Q: Which surface of the target does the binder cover?

A: A mostly helical face of a DUF7674 domain-containing protein from Atopobiaceae, where acidic side chains lie among hydrophobic patches, with a loop tryptophan alongside. The structures and binding changes described here are computed predictions, not observations.

Q: The target sequence is: MDETKLNTLLLERFPELTGQFEEYTSWQDGIETGCFLTFEDLLLPLARQALNAHDKDFLARMGDFIEELMTSDDEHAVNVATVGLIEGLKAYGNPLIRSFLGPVSLEEFDTMAY

The starting binder, a nanobody, is: QVQLVESGGGLVQAGGSLRLSCAASGFTISDYNMHWYRQAPGKEREWVAAIRWYGDSTHYADSVKGRFTISRDNAKNTVYLQMNSLKPEDTAVYYCNVFIIDDNLNSAFYWGQGTQVTVSA

Here is the predicted structure of the unmutated complex.
């Protein structure tokens, strides 16, 4: 799965980000912009804010998205979810996130060296 | 208020080196990915490099890989761009940048004023 497919999936799962995505990527490669950049600069900050606010609806959507990527057959999608999202959430250190991660995501979160 | 101030630009001959600095205030750089962009005369502004808020993971545009190094000093709230093996094509105004998005989907790019880098043949 290339950058275009992953970014398209991001916008399918989080359509409310479409305007911010276009603004963010207009000075880069648009829909082909690296997913570490788009996921880390667009999605990860919202997840951290949702943890602080206890926004359970957003956190559930985030956990479902991460699990969708982690269970895919695509090594790049798994790597982006692991490095671009799970690592950042673990480094952030708010334990509430564990309640929203699916089983594959949670196993990675718990065994990750952080 | 968010503020970014770049410094360290100047005139250098091809093959030379410069180190740019970006002093940030009004936010904590350890909470955000930080970026460098550049804009050459008559061209669109383009992305150059990024550094993650956690760890030392870095990303670069293909045109600068192996020559430029982004780094940060969280204690000084400052980001750096070490530029080696400079070419005339690197001539541009260099901007430090952060993109901030909140849970109400308000977002903005924050830019510094830029610092001029001029590479002579």

How do they meet?

A: With each chain numbered sequentially, the binder's CDR1 and CDR2 loops gather around the target's Glu40, Asp41 and Glu87. CDR3 runs from Glu16 to Gln49, and framework residues pack on Trp27. Each candidate is compared with the working design, the best so far.

Q: Is the L105G candidate, changed in CDR3, predicted to bind more strongly or more weakly?

A: More weakly. Glycine keeps the backbone hydrogen bond to the target's Gln20 but loses leucine's packing on Glu16. A new backbone bond from the binder's Asp102 to the target's Gln49 apparently cannot compensate.

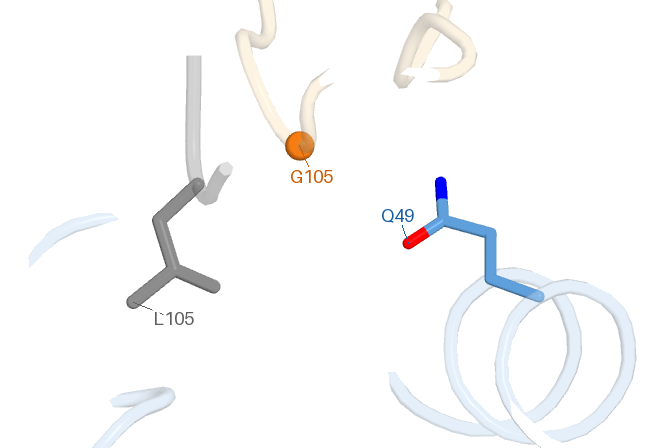
L105G with the old binder laid onto the new pose, showing the old side chain in gray, the new residue in orange and the target's Gln49 in blue. Throughout, dashed lines are the polar contacts of just the one model drawn; a bond that most other predictions lack is treated as absent in the text.

Q: Estimate whether H35W, in CDR1, improves, impairs or maintains binding.

A: It likely impairs it. His35 hydrogen-bonds to the target's Asp41, whereas the tryptophan candidate cannot be placed reliably. The larger ring may not fit this polar spot.

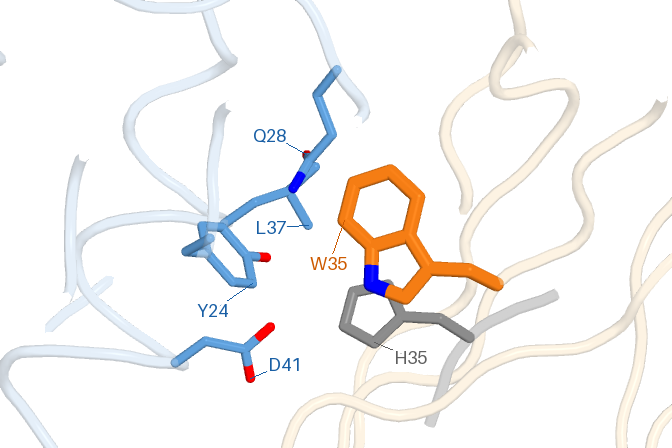
H35W with the target's Tyr24, Gln28, Leu37 and Asp41.

Q: Could F109L, in CDR3, give a tighter hold?

A: No, the predicted hold stays similar, so Phe109 remains. Its ring rests on the target's Glu23 and Tyr24, while leucine only grazes Glu23 and Trp27. New packing elsewhere, including the binder's Tyr32 on the target's Pro45, may offset the loss.

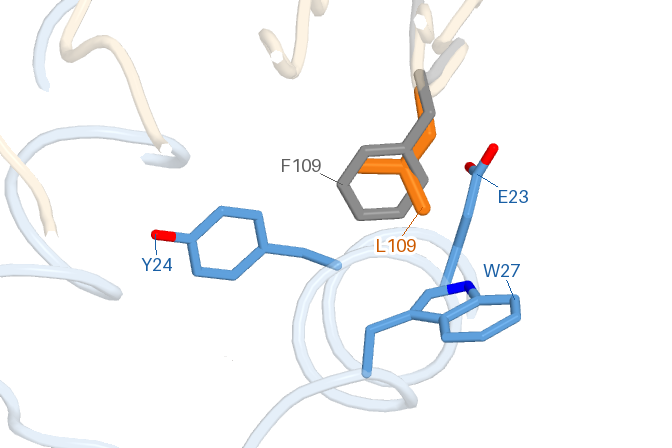
F109L with the target's Glu23, Tyr24 and Trp27.

Q: Is F99R, also in CDR3, expected to keep, gain or lose binding?

A: To lose a great deal. Phe99 lies against the target's Glu23, Tyr24 and Leu42; with arginine, no dependable binding arrangement emerges. Despite the acids nearby, this site seems to need a broad nonpolar ring.

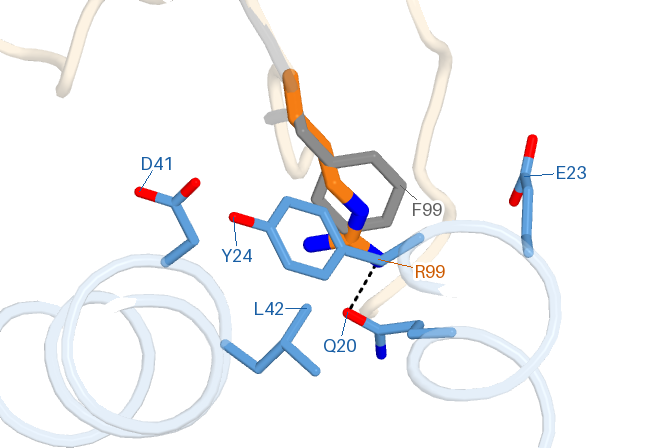
F99R with the target's Glu23, Tyr24, Asp41 and Leu42.

Q: How does I101T, further along CDR3, alter recognition?

A: Predicted recognition worsens. Ile101 packs on the target's Gln20, Leu42, Pro45 and Leu46, and its backbone bonds to Gln49. Threonine leaves the placement uncertain, plausibly because it is too small and polar for this largely hydrophobic patch.

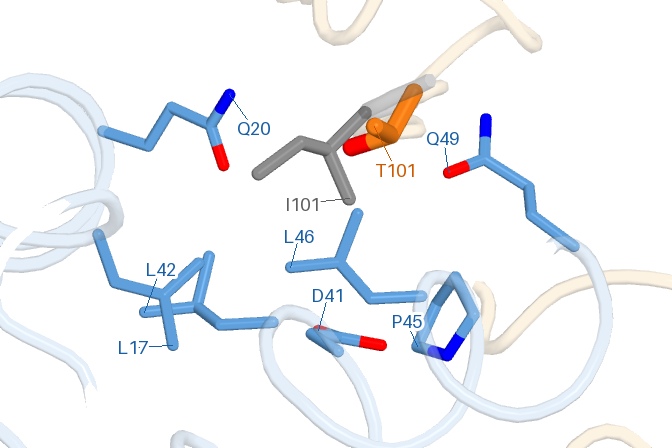
I101T with the target's Gln20, Leu42, Pro45, Leu46 and Gln49.

Q: Will S107H, in CDR3, let the binder engage more strongly?

A: No, less strongly in the model. Histidine keeps serine's hydrogen bond to the target's Glu23 and adds packing there and on Gln20. Despite gains elsewhere too, the binder's Phe99 loses Glu23 and its Ile101 loses Pro45, suggesting that the extra bulk disturbs the loop.

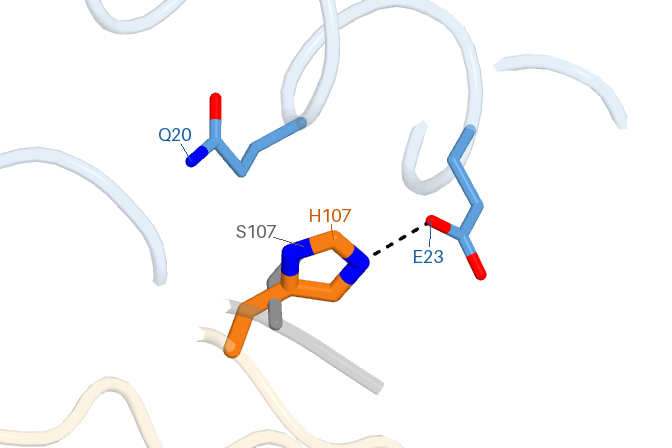
S107H with the target's Gln20 and Glu23.

Q: Is S107D predicted to be stronger or weaker than the working design?

A: Weaker, with no well-defined complex. Serine's hydroxyl can donate a hydrogen bond to the target's Glu23, whereas aspartate would probably repel it.

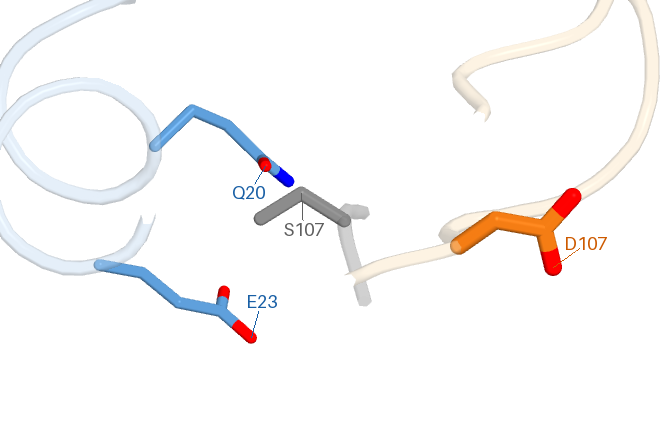
S107D with the target's Gln20 and Glu23.

Q: What is the estimated effect of D103N, in CDR3?

A: It likely improves binding, and joins the working design. Both residues pack on the target's Gln49 and bond to it through their backbone, so the contacts don't explain the gain. Shedding a negative charge near an acidic target may help.

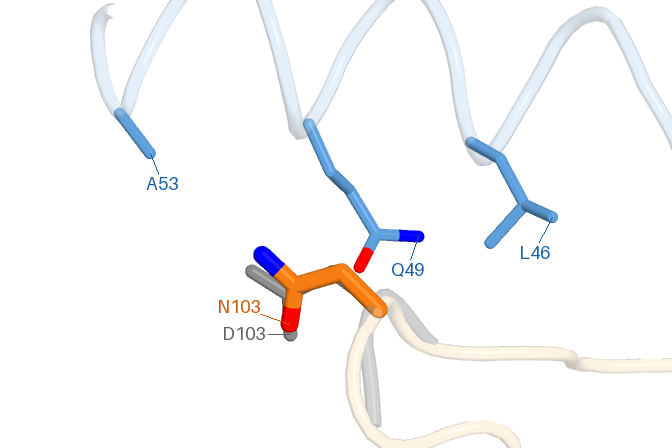
D103N with the target's Leu46, Gln49 and Ala53.

Q: Could N33H, in CDR1, tighten the hold?

A: No, a looser hold is predicted. Asn33 hydrogen-bonds to the target's Asp41; histidine bonds to Glu40 instead and packs on both acids. The binder's Arg52 also loses its bond to the target's Val83 backbone, so the ring may unsettle this polar network.

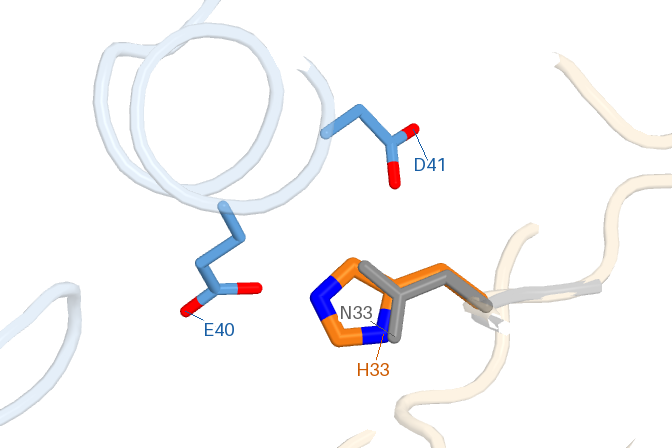
N33H with the target's Glu40 and Asp41.

Q: With Asn103 in place, should L105G keep, gain or lose binding?

A: It is predicted to lose heavily. Leu105 now packs on the target's Leu46 as well as Glu16, still bonding to Gln20. The glycine candidate has no trustworthy placement, perhaps because it both removes that packing and makes the loop more flexible.

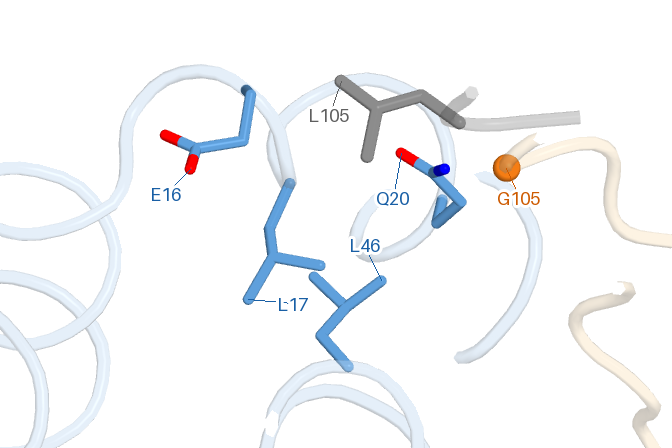
L105G with the target's Glu16, Leu17, Gln20 and Leu46.

Q: What does I101M do to recognition?

A: It worsens in the prediction. Methionine keeps the target's Gln20, Leu46 and the Gln49 bond, and reaches Leu17 and Leu42, but gives up Pro45. Hydrophobicity alone seems insufficient; isoleucine's stiffer, branched shape may fit better.

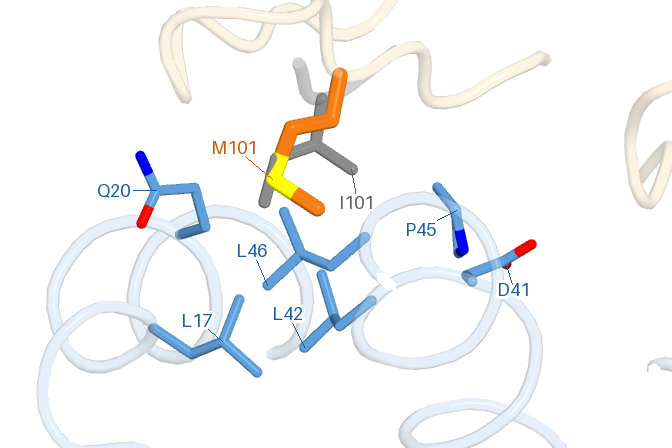
I101M with the target's Leu17, Gln20, Leu42, Pro45 and Leu46.

Q: Will S57R, in CDR2, make the binder engage more strongly?

A: Yes, more strongly by prediction, and the change is carried forward. Serine has no lasting contact, while arginine reaches the target's Val83 and packs on it. Its positive charge may also suit the nearby Glu40 and Glu87, although no salt bridge appears.

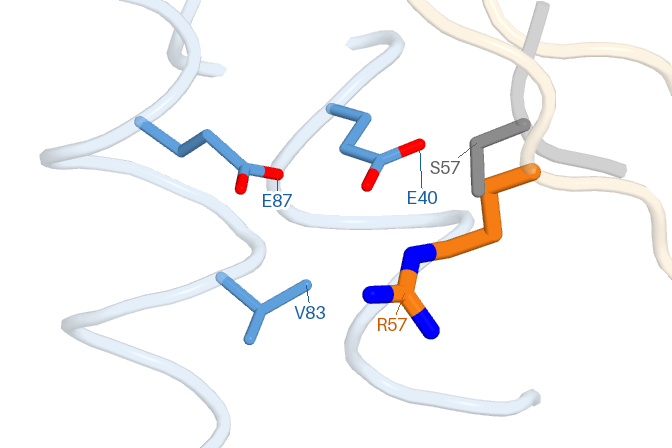
S57R with the target's Glu40, Val83 and Glu87.

Q: Is R52Y, in the same loop, a stronger or weaker binder?

A: Weaker, as computed. Arg52 forms salt bridges with the target's Glu40 and Glu87 and bonds to the Val83 backbone. Neutral tyrosine retains only the packing on Glu40. The binder's Arg57 takes over the Glu87 bridge, but that seems an incomplete substitute.

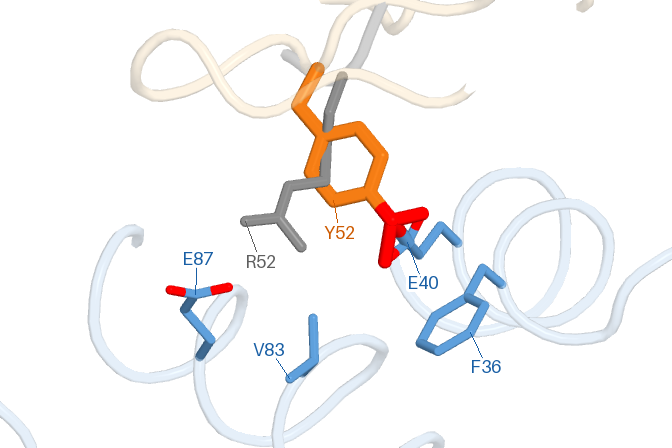
R52Y with the target's Phe36, Glu40, Val83 and Glu87.

Q: Estimate how F109H, in CDR3, affects binding.

A: It likely improves it greatly, and enters the working design. Like phenylalanine in this design, histidine packs on the target's Glu23, Tyr24 and Trp27, but it also hydrogen-bonds to the Glu23 and Tyr24 backbone. In the framework, Tyr37 engages the target's Gln28 and Trp47 gains a backbone bond with Trp27, while CDR2 gives up a little contact. A ring that both packs and bonds appears well matched to this site.

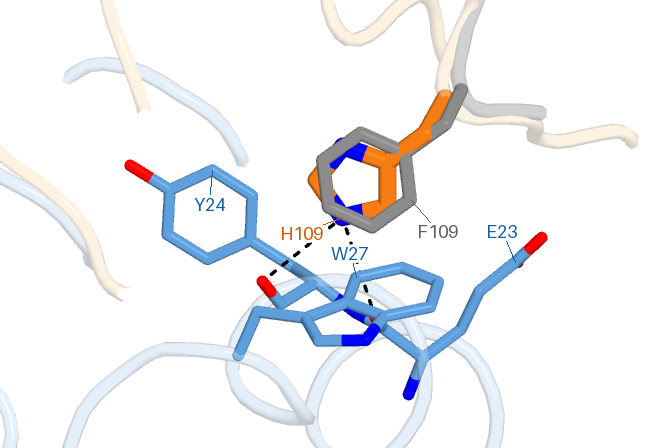
F109H with the target's Glu23, Tyr24 and Trp27.

Q: Could F99V give a tighter hold?

A: No, the modelled hold is far looser, and the binder's position becomes uncertain. Valine is nonpolar, but probably too short to span the target's Glu23, Tyr24 and Leu42 as phenylalanine does.

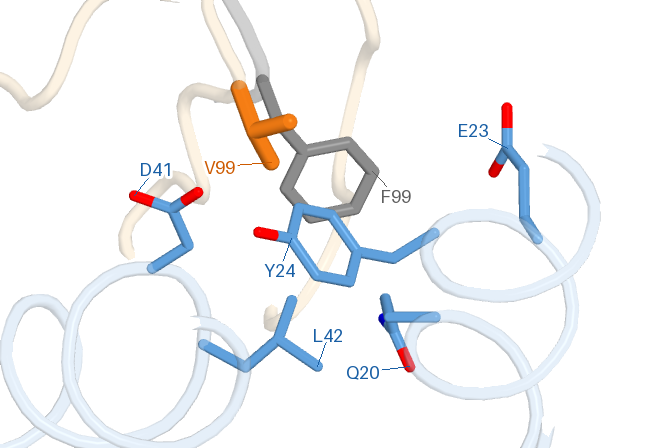
F99V with the target's Glu23, Tyr24 and Leu42.

Q: Is H109I expected to keep, gain or lose binding?

A: To lose binding. Isoleucine packs only on the target's Glu23, giving up histidine's hydrogen bonds and its packing on Tyr24 and Trp27. The binder's Trp47 also loses its bond with Trp27. This supports the inference that histidine's polar ring matters.

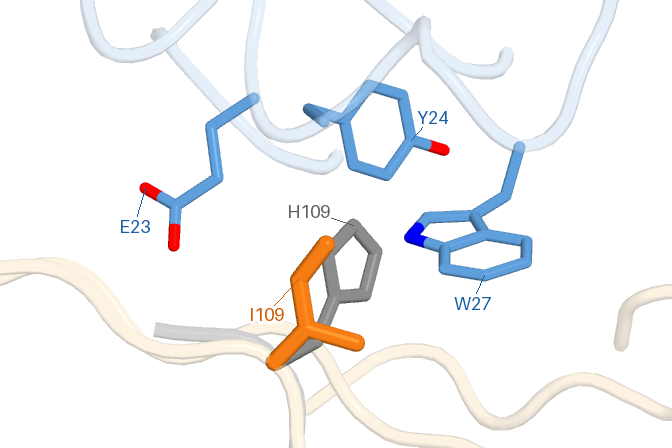
H109I with the target's Glu23, Tyr24 and Trp27.

Q: How does D102W, in CDR3, alter recognition?

A: It is predicted to worsen. Asp102 only brushes the target's Leu46 and Gln49, and tryptophan merely skims Gln49. Other contacts shift both ways: the binder's Ile101 gains Leu42 but loses Gln20 and Leu46, and its Trp47 loses the Trp27 bond. The bulk may displace the loop while adding little packing.

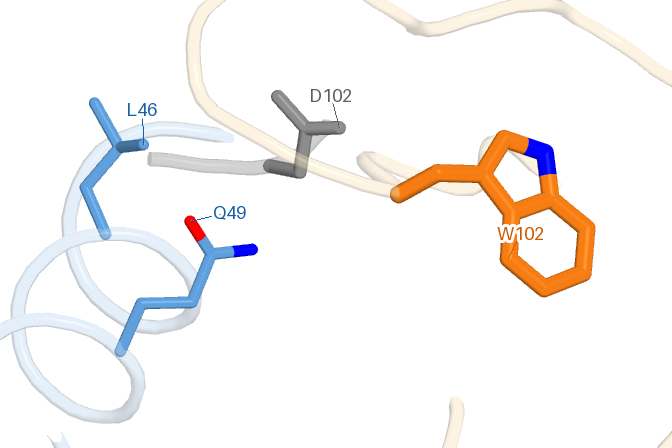
D102W with the target's Leu46 and Gln49.

Q: Will F99K let the binder engage more strongly?

A: No, far less strongly in the model, which finds no convincing arrangement. Lysine puts a flexible, charged chain where the ring meets the target's Glu23, Tyr24 and Leu42. Together with arginine and valine, it suggests that both size and nonpolar character count.

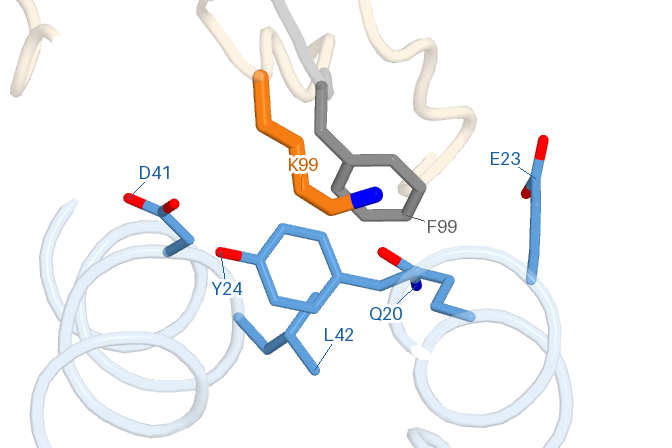
F99K with the target's Glu23, Tyr24, Asp41 and Leu42.

Q: Is N103Q predicted to be stronger or weaker than the working design?

A: Neither, about on par, so Asn103 stays. Glutamine preserves the contacts with the target's Gln49 and adds a bond to its backbone, while the binder's Tyr54 regains one to the target's Val83. These bring no clear benefit; either neutral amide seems adequate.

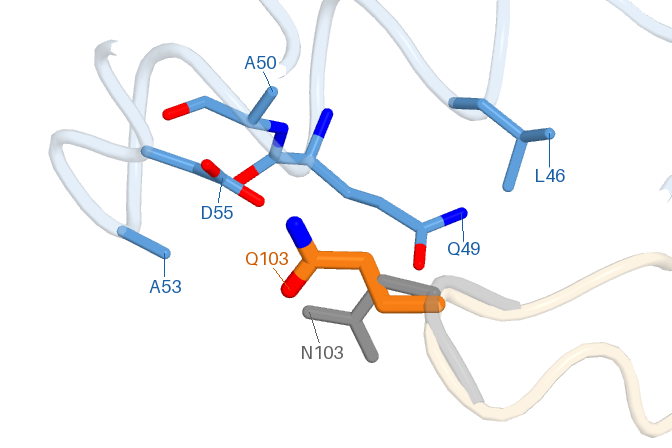
N103Q with the target's Leu46, Gln49 and Ala53.

Q: Which design comes out best overall?

A: The one carrying D103N, S57R and F109H. It is predicted to bind far better than the starting nanobody, with a confidently modelled interface.

Its sequence is: QVQLVESGGGLVQAGGSLRLSCAASGFTISDYNMHWYRQAPGKEREWVAAIRWYGDRTHYADSVKGRFTISRDNAKNTVYLQMNSLKPEDTAVYYCNVFIIDNNLNSAHYWGQGTQVTVSA

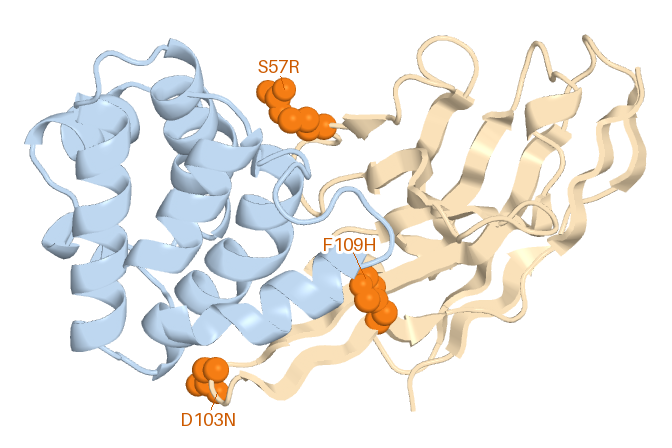
The whole final complex, with the target in pale blue, the binder in pale orange and side chains that differ from the start as orange spheres.

Q: What does this target want from a binder?

A: The predictions favor well-fitted nonpolar side chains in CDR3: Phe99 against the target's Tyr24 and Leu42, branched Ile101 on Pro45 and Leu46, and Leu105 on Glu16. At binder position 109 they favor histidine, which packs by Trp27 while bonding to the Glu23 and Tyr24 backbone.

The target's acids are best met by compact hydrogen-bond donors and arginine: Asn33 and His35 at Asp41, Ser107 at Glu23, and Arg52 between Glu40 and Glu87. The binder also benefits from Arg57 reaching Val83 and a neutral amide at 103 beside Gln49. Its Trp53, Tyr54 and framework aromatics add packing, though no candidate tests them.

The predictions disfavor charged or small residues at binder position 99, threonine or methionine at 101, glycine at 105, an acid at 107, loss of arginine at 52, and bulkier rings at 33, 35, 102 or 107. Extra contacts alone do not ensure better predicted binding, especially when neighbouring residues lose theirs.